The starting design is a 125-residue nanobody directed at a DUF424 family protein from the DPANN group. Binding, structures and outcomes here all come from computed predictions, and none has been measured in an assay.

Target: MIVKVHSTPNGKLFAICDSDILGRVFEEKGRQLDLSSRFYQGEEMPEHELGKLLKDCYVINAVGKKSVAFLVRLKLIDDKNVMTIDNIPYAQCAISPL

Starting design: DVQLVESGGGLVNPGGSLRLSCAASGRYFEFNTMGWFRQAPGKEREFVVAIYPFDGTNDAVSLEGRFTISRDNAKNTVYLQINSLRPEDTAVYYCASVFGPVKIISGGPHLFDYWGQGTLVTVSS

The two are predicted to dock like this:
Amino acid sequence: MIVKVHSTPNGKLFAICDSDILGRVFEEKGRQLDLSSRFYQGEEMPEHELGKLLKDCYVINAVGKKSVAFLVRLKLIDDKNVMTIDNIPYAQCAISPL
Amino acid sequence: DVQLVESGGGLVNPGGSLRLSCAASGRYFEFNTMGWFRQAPGKEREFVVAIYPFDGTNDAVSLEGRFTISRDNAKNTVYLQINSLRPEDTAVYYCASVFGPVKIISGGPHLFDYWGQGTLVTVSS
Repeated sequence: MIVKVHSTPNGKLFAICDSDILGRVFEEKGRQLDLSSRFYQGEEMPEHELGKLLKDCYVINAVGKKSVAFLVRLKLIDDKNVMTIDNIPYAQCAISPL
Repeated sequence: DVQLVESGGGLVNPGGSLRLSCAASGRYFEFNTMGWFRQAPGKEREFVVAIYPFDGTNDAVSLEGRFTISRDNAKNTVYLQINSLRPEDTAVYYCASVFGPVKIISGGPHLFDYWGQGTLVTVSS
């Protein structure tokens, strides 16, 4: 999985996507999921290392079947909150309560 | 999830300028696409402008060059600067948000997930 960590005033956002879709663009009904965006331009990370880092995150944004499935297995994303664009699953969730 | 509250509306003279604010509550603001719409009485909501997180302004659909969007992530606030105000700019202005950093290619209201209550701008004639 490709992982980009964004530092924000409220904490860390983890932008996570499947390695095989990085740099691609998906479009449906006037919405575009642009994985060529600098938002997703991170580094390859194994699931074990990512799982440790996610304990210290504020928000997760995940794109792709593998990345979303991983976060659902960790119970960090509810599968009912997964959305799609052009059949590509994506989700965003907060880890810390307000 | 996201609550949006617009402010800064009021009565202004033609040719003047106005800056609207949209205060976002919740934890997702800096990671969402934000936009402004307006609705004159008896008209449909009309897209004005949008801004992406991290990548600057979205110029895919914009009403006119008189409208500038900006964001301040430290204050969880989006701004709409309106210059050279005209009587036809009289409308309720709405702040709107899309879940995540999704690019808006066509500026329809159905593309936005969260909405504020609106702030009235009246341009005198």

Numbering is sequential along each chain rather than by an antibody scheme. In the binder's CDR1, Arg27, Tyr28 and Phe31 cover a patch that includes target Tyr58, Val59 and Ala94. Phe54 of CDR2 rests on target Phe39. In CDR3, Phe99 lies against target Gln92, Val102 sits among target Arg31, Ile85 and Tyr90, and Lys103 and Ile105 form backbone hydrogen bonds with target Gln32 and Gly30, respectively.

## Mutant 1

The p.Gly26Gln+p.Ile105Trp mutant is predicted to engage the target less strongly than the starting design. Binder Gly26 only grazes target Tyr58, whereas Ile105 fits against target Glu27, Gly30 and Gln32. The mutant has no reliable placement. Tryptophan may be too bulky here, but either swap could be responsible.

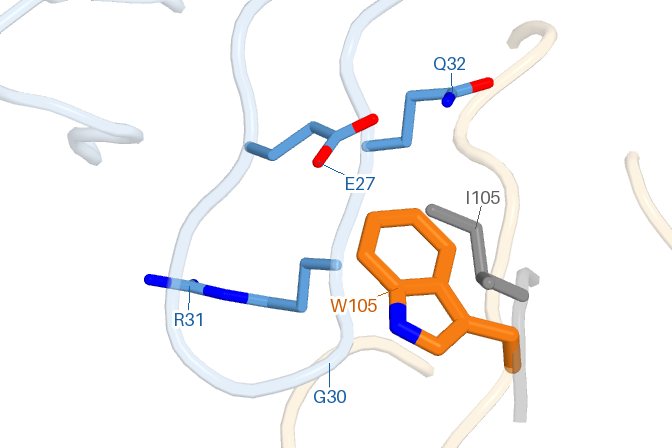
The p.Ile105Trp swap near target Glu27, Gly30, Arg31 and Gln32, with the old side chain gray, the new one orange and target residues blue. Throughout, dashed lines are the polar contacts of just the one model drawn; a bond that most other predictions lack is treated as absent in the text.

## Mutant 2

For p.Asn32Tyr+p.Phe54Gly, the predicted effect is reduced binding. Binder Asn32 hydrogen-bonds to target Gln92, and Phe54 meets target Phe39. One swap enlarges a small polar residue and the other deletes an aromatic ring; together they leave the pose uncertain. The starting design stays.

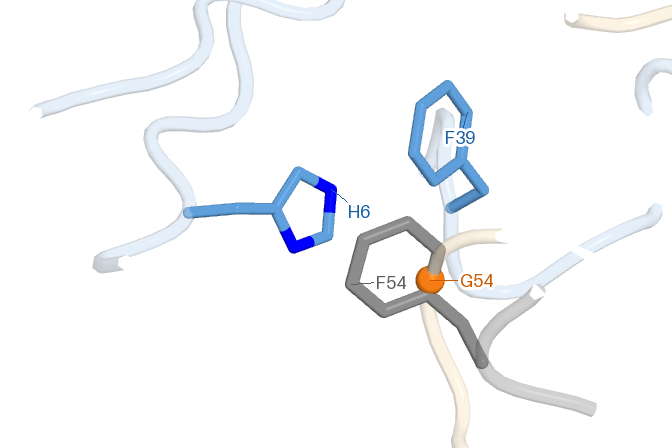
The p.Phe54Gly swap beside target His6 and Phe39.

## Mutant 3

With p.Tyr28Arg+p.Pro101Thr, predicted binding improves. Binder Arg28 lies on target Tyr58, giving up tyrosine's contacts with target Val59, Gln92, Cys93 and Ala94. Binder Thr101 keeps proline's contact with target Phe39 and adds hydrogen bonds to target Tyr40 and Asn61. A hydroxyl plausibly suits these polar neighbours, though neither swap is tested alone. Both enter the working design.

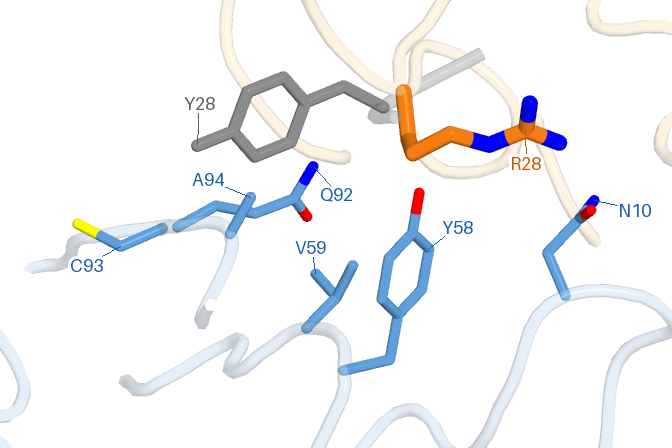
The p.Tyr28Arg swap with target Asn10, Tyr58, Val59, Gln92, Cys93 and Ala94.

## Mutant 4

The p.Tyr52Asn+p.Ser106Thr+p.Leu111Tyr mutant is expected to engage the target far less strongly than the working design. Binder Tyr52 has no stable target contact, Ser106 skims target Gly30, and Leu111 touches Gly30 while its backbone bonds to target Arg31. With no dependable pose for the mutant, the loss cannot be assigned, and the swaps are dropped.

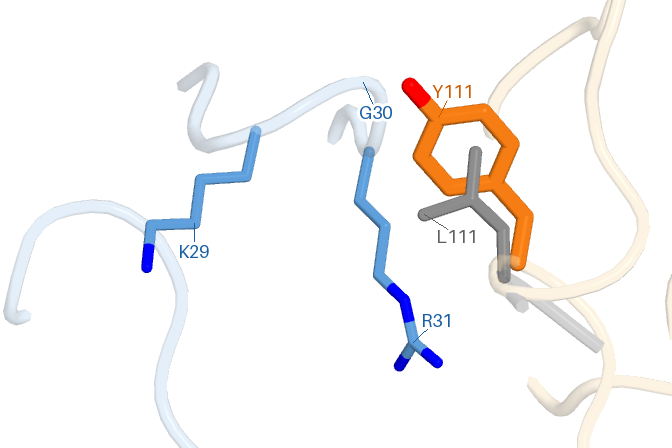
The p.Leu111Tyr swap, overlaid on the earlier design's pose, near target Lys29, Gly30 and Arg31.

## Mutant 5

For p.Glu30Arg+p.Ser106Thr, the prediction is essentially unchanged binding. Binder Glu30 by now only brushes target Thr8 and Asn10. Arg30 instead reaches target Tyr58, Val59 and Ala94, hydrogen-bonding to Tyr58 and, through its backbone, to target Gln92. Binder Thr106 stays as marginal as serine. The new contacts bring no net gain, and neither swap is kept.

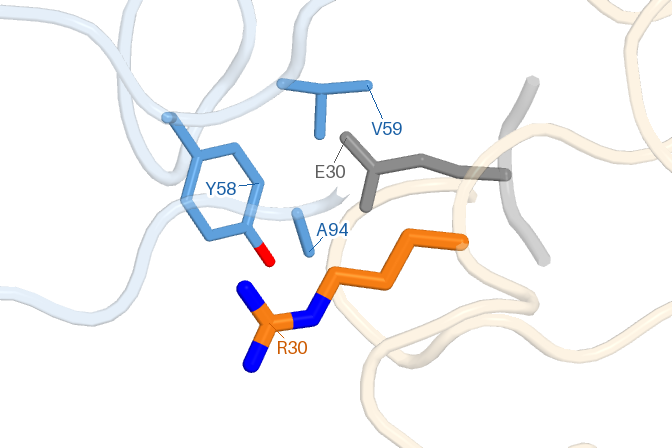
The p.Glu30Arg swap near target Tyr58, Val59 and Ala94, with the old binder overlaid on the new pose.

## Mutant 6

With p.Val102Glu+p.Ile105Tyr, predicted binding suffers greatly. No trustworthy pose remains, and the pair is discarded. Glutamate may be costly to bury where binder Val102 meets target Ile85 and Tyr90, even with target Arg31 nearby. Tyrosine could also disturb the backbone bond from binder Ile105 to target Gly30.

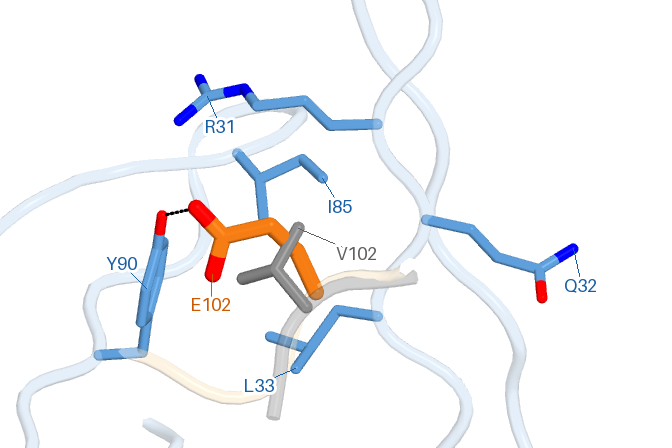
The p.Val102Glu swap among target Arg31, Gln32, Leu33, Ile85 and Tyr90.

## Mutant 7

The p.Phe31Val+p.Phe54Glu+p.Phe99Tyr mutant is modelled as engaging the target much less strongly than the working design. Binder Phe31 covers target Thr8 and Leu13, Phe54 meets target Phe39, and Phe99 contacts target Met83 and Tyr90 through Gln92. Shrinking, charging and hydroxylating these side chains at once probably spoils nonpolar packing, but the unresolved pose singles out none. All are dropped.

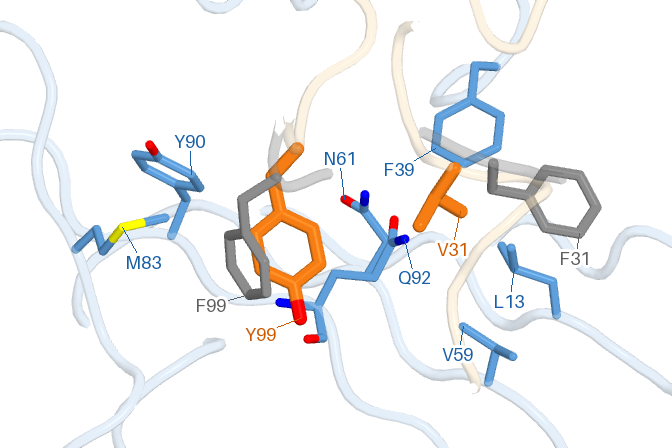
The p.Phe99Tyr and p.Phe31Val swaps, overlaid on the earlier design's pose, with target Leu13, Phe39, Val59, Asn61, Met83, Tyr90 and Gln92.

## Mutant 8

For p.Leu111Tyr alone, the predicted effect is weaker binding. Binder Tyr111 trades leucine's contact with target Gly30 and backbone bond to target Arg31 for packing against target Lys29 and Arg31 and a hydrogen bond to the Lys29 backbone. Binder Ser106 also gains a backbone bond with Gly30. These contacts do not explain the decline, and the swap is set aside.

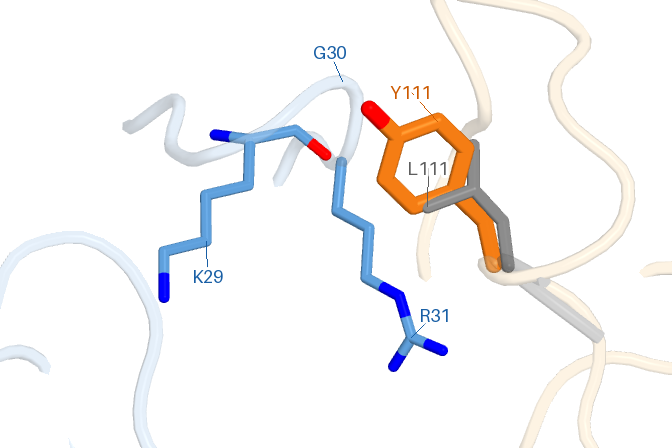
The p.Leu111Tyr swap beside target Lys29, Gly30 and Arg31.

## Mutant 9

With p.Lys103Ser, predicted binding falls sharply. In the working design, binder Lys103 pairs its backbone with target Gln32 and forms a salt bridge with target Asp34. The mutant cannot be placed reliably. Serine could still offer the backbone bond, so the loss probably reflects lysine's reach and positive charge. Lysine stays.

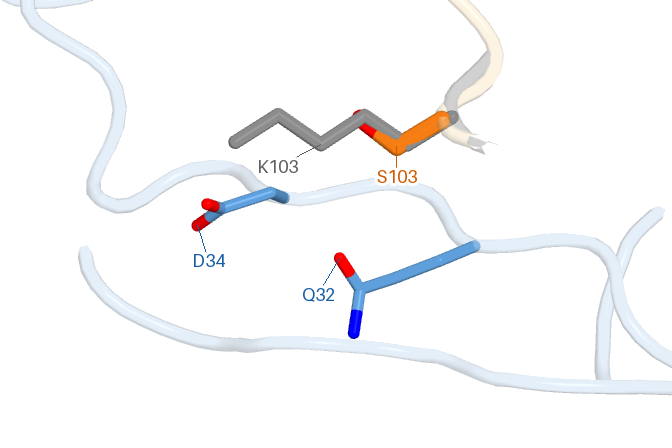
The p.Lys103Ser swap beside target Gln32 and Asp34.

## Mutant 10

The p.Glu30Arg+p.Tyr52Asn+p.Leu111Tyr mutant is predicted to engage the target more strongly than the working design, and replaces it. Binder Arg30 settles on target Thr8, while Asn52, like tyrosine before it, makes no lasting contact. Binder Tyr111 again bonds to the target Lys29 backbone and leans on target Arg31, and Ser106 pairs with target Gly30.

Binder Phe99 shifts from target Met83 toward Val59 and Cys93, Asn32 loses its bond to target Gln92, and Ile105 leaves target Glu27. Since p.Leu111Tyr alone is unfavorable, the gain appears to depend on the other swaps or on the combination.

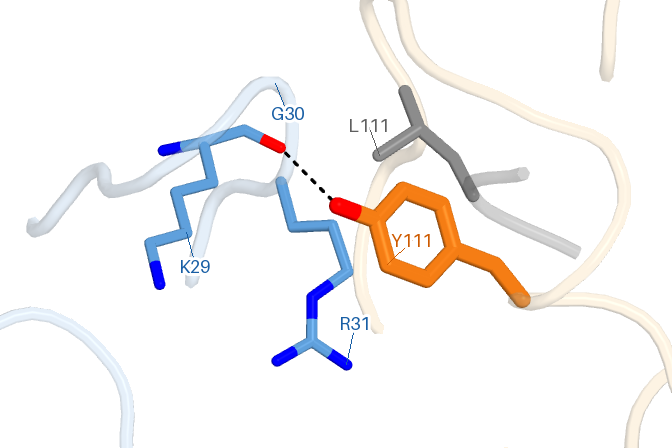
The p.Leu111Tyr swap with target Lys29, Gly30 and Arg31.

## Mutant 11

For p.Ser106Thr, the prediction is greatly reduced binding. Binder Ser106 now has a backbone bond with target Gly30, and threonine leaves the complex without a settled pose. Its branched side chain may hinder that pairing, which would fit its tolerance in mutant 5, where this position only skims the target. Serine is retained.

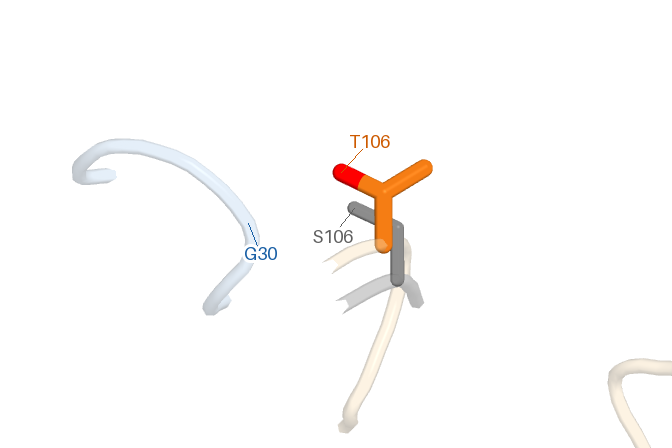
The p.Ser106Thr swap next to target Gly30.

## Mutant 12

With p.Gly108Glu, predicted binding improves. Neither glycine nor glutamate at this CDR3 position holds a contact with the target. Elsewhere, binder Thr101 gains a backbone hydrogen bond to target Gln92 as binder Phe31 loses one. The contacts offer no clear explanation, although replacing glycine may restrain the loop. The swap joins the working design.

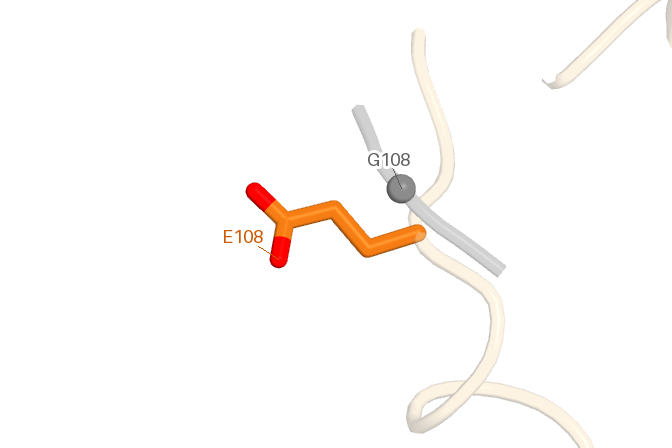
The p.Gly108Glu swap, with no target residue close enough to be drawn.

## Mutant 13

The p.Phe31Lys+p.Phe99Arg+p.Val102Phe mutant is expected to engage the target far less strongly than the working design. Binder Phe31 and Phe99 both contact target Val59, so the swaps bring positive charges to a largely nonpolar patch. Phenylalanine may also overfill the space binder Val102 occupies beside target Ile85 and Tyr90. No credible pose separates these possibilities, and none of the swaps is kept.

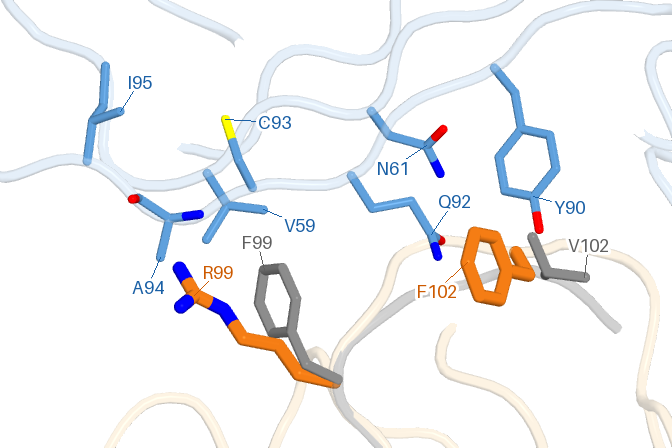
The p.Val102Phe and p.Phe99Arg swaps, overlaid on the earlier design's pose, with target Val59, Asn61, Tyr90, Gln92, Cys93, Ala94 and Ile95.

## Mutant 14

For p.Phe99Met, the computed effect is a large loss of binding. Binder Phe99 spans target Val59, Gln92, Cys93 and Ala94, whereas methionine reaches only Gln92. Binder Arg30 also slips from target Thr8 to Pro9, and Phe54 leaves target His6. Hydrophobicity alone seems insufficient, and the broad, flat ring probably matters. Phenylalanine stays.

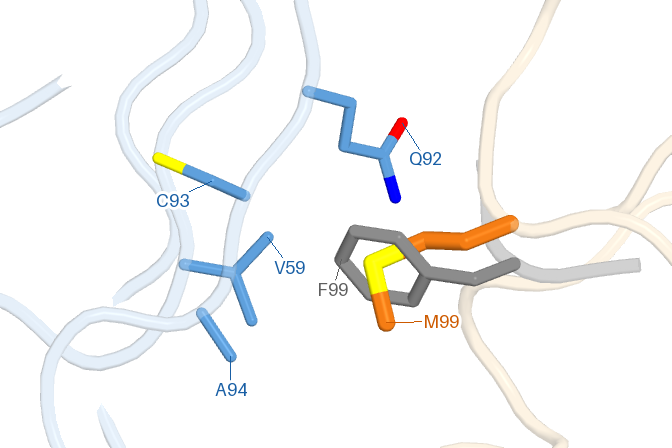
The p.Phe99Met swap against target Val59, Gln92, Cys93 and Ala94.

## Mutant 15

With p.Arg30Ser+p.Tyr111Val, predicted binding suffers severely. Binder Arg30 rests on target Thr8 and Asn10, and Tyr111 on target Arg31 with a bond to the Lys29 backbone. The shorter replacements probably cannot reach these partners, and valine has no hydroxyl. The pose becomes indeterminate, and both swaps are dropped without their effects being separated.

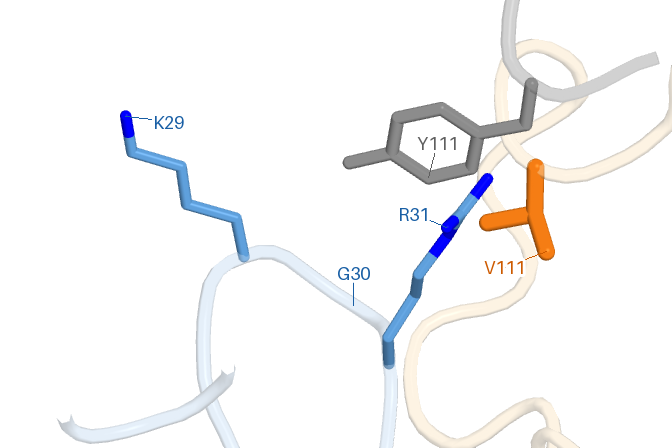
The p.Tyr111Val swap near target Lys29, Gly30 and Arg31.

## Mutant 16

The p.Ser106Asn mutant is predicted to engage the target about as strongly as the working design, which is retained. Binder Asn106 preserves the backbone bond with target Gly30, consistent with threonine's trouble being its branching next to the backbone. Binder Arg30 adds contact with target Pro9 and a bond to Asn10, and the backbone bond to target Gln92 passes from binder Thr101 back to Phe31.

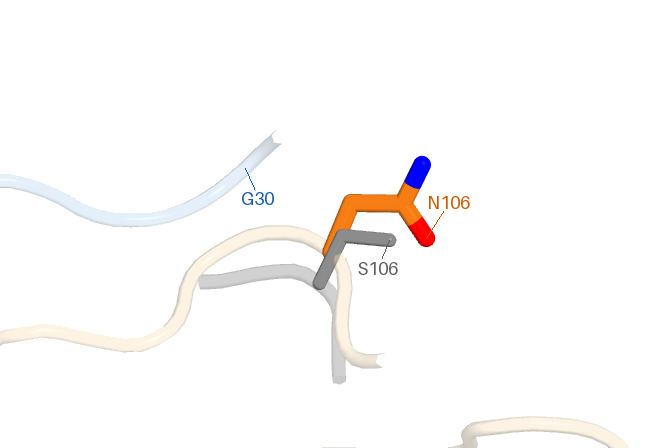
The p.Ser106Asn swap next to target Gly30.

## Mutant 17

For p.Arg27Ser+p.Ile104Val, the prediction is much weaker binding. Binder Ser27 replaces arginine's packing on target Tyr58 with a hydrogen bond. Binder Ile104 grazes target Gly30 and Arg31, and valine only Gly30. Binder Lys103 and Ile105 gain contact with target Gln32 and Glu27, respectively. Lost coverage of Tyr58 is a possible cause, but these modest changes do not readily explain so large a drop. Neither swap is kept.

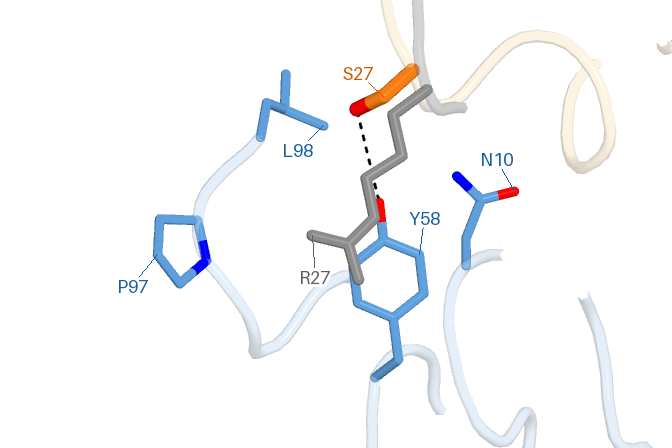
The p.Arg27Ser swap with target Asn10, Tyr58, Pro97 and Leu98.

## The final design

The best design overall is mutant 12, carrying p.Tyr28Arg+p.Glu30Arg+p.Tyr52Asn+p.Pro101Thr+p.Gly108Glu+p.Leu111Tyr. It is predicted to bind far better than the starting design, with a confidently modelled interface.

Final design: DVQLVESGGGLVNPGGSLRLSCAASGRRFRFNTMGWFRQAPGKEREFVVAINPFDGTNDAVSLEGRFTISRDNAKNTVYLQINSLRPEDTAVYYCASVFGTVKIISGEPHYFDYWGQGTLVTVSS

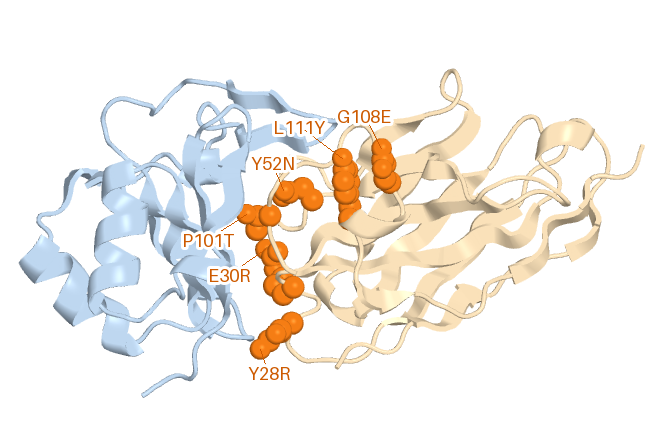
The whole final complex, with the target pale blue, the binder pale orange and side chains that differ from the start as orange spheres.

## What the target wants

The predictions most clearly favor phenylalanine at binder position 99, across target Val59 and Gln92 through Ala94, and lysine at 103, opposite target Asp34. They also favor preserving the backbone pairing of binder 103, 105 and 106 with target Gln32 and Gly30, with serine or asparagine at 106.

Support for other positions comes from combined swaps and is less certain. The favored binder has aromatic rings at 31 and 54 over target Leu13, Tyr58 and Phe39, compact aliphatic residues at 102 and 105, and threonine at 101 bonding to target Asn61. Long side chains at 27 and 30 cover target Tyr58 and Thr8. Tyrosine at 111 is favored only alongside the swaps at 30 and 52, while glutamate at 108 helps without direct contact.

The predictions argue against methionine at binder 99, serine at 103, and threonine at 106 once that residue pairs with the target. More tentatively, they disfavor charges at 31, 54, 99 and 102, and bulky rings at 102 and 105.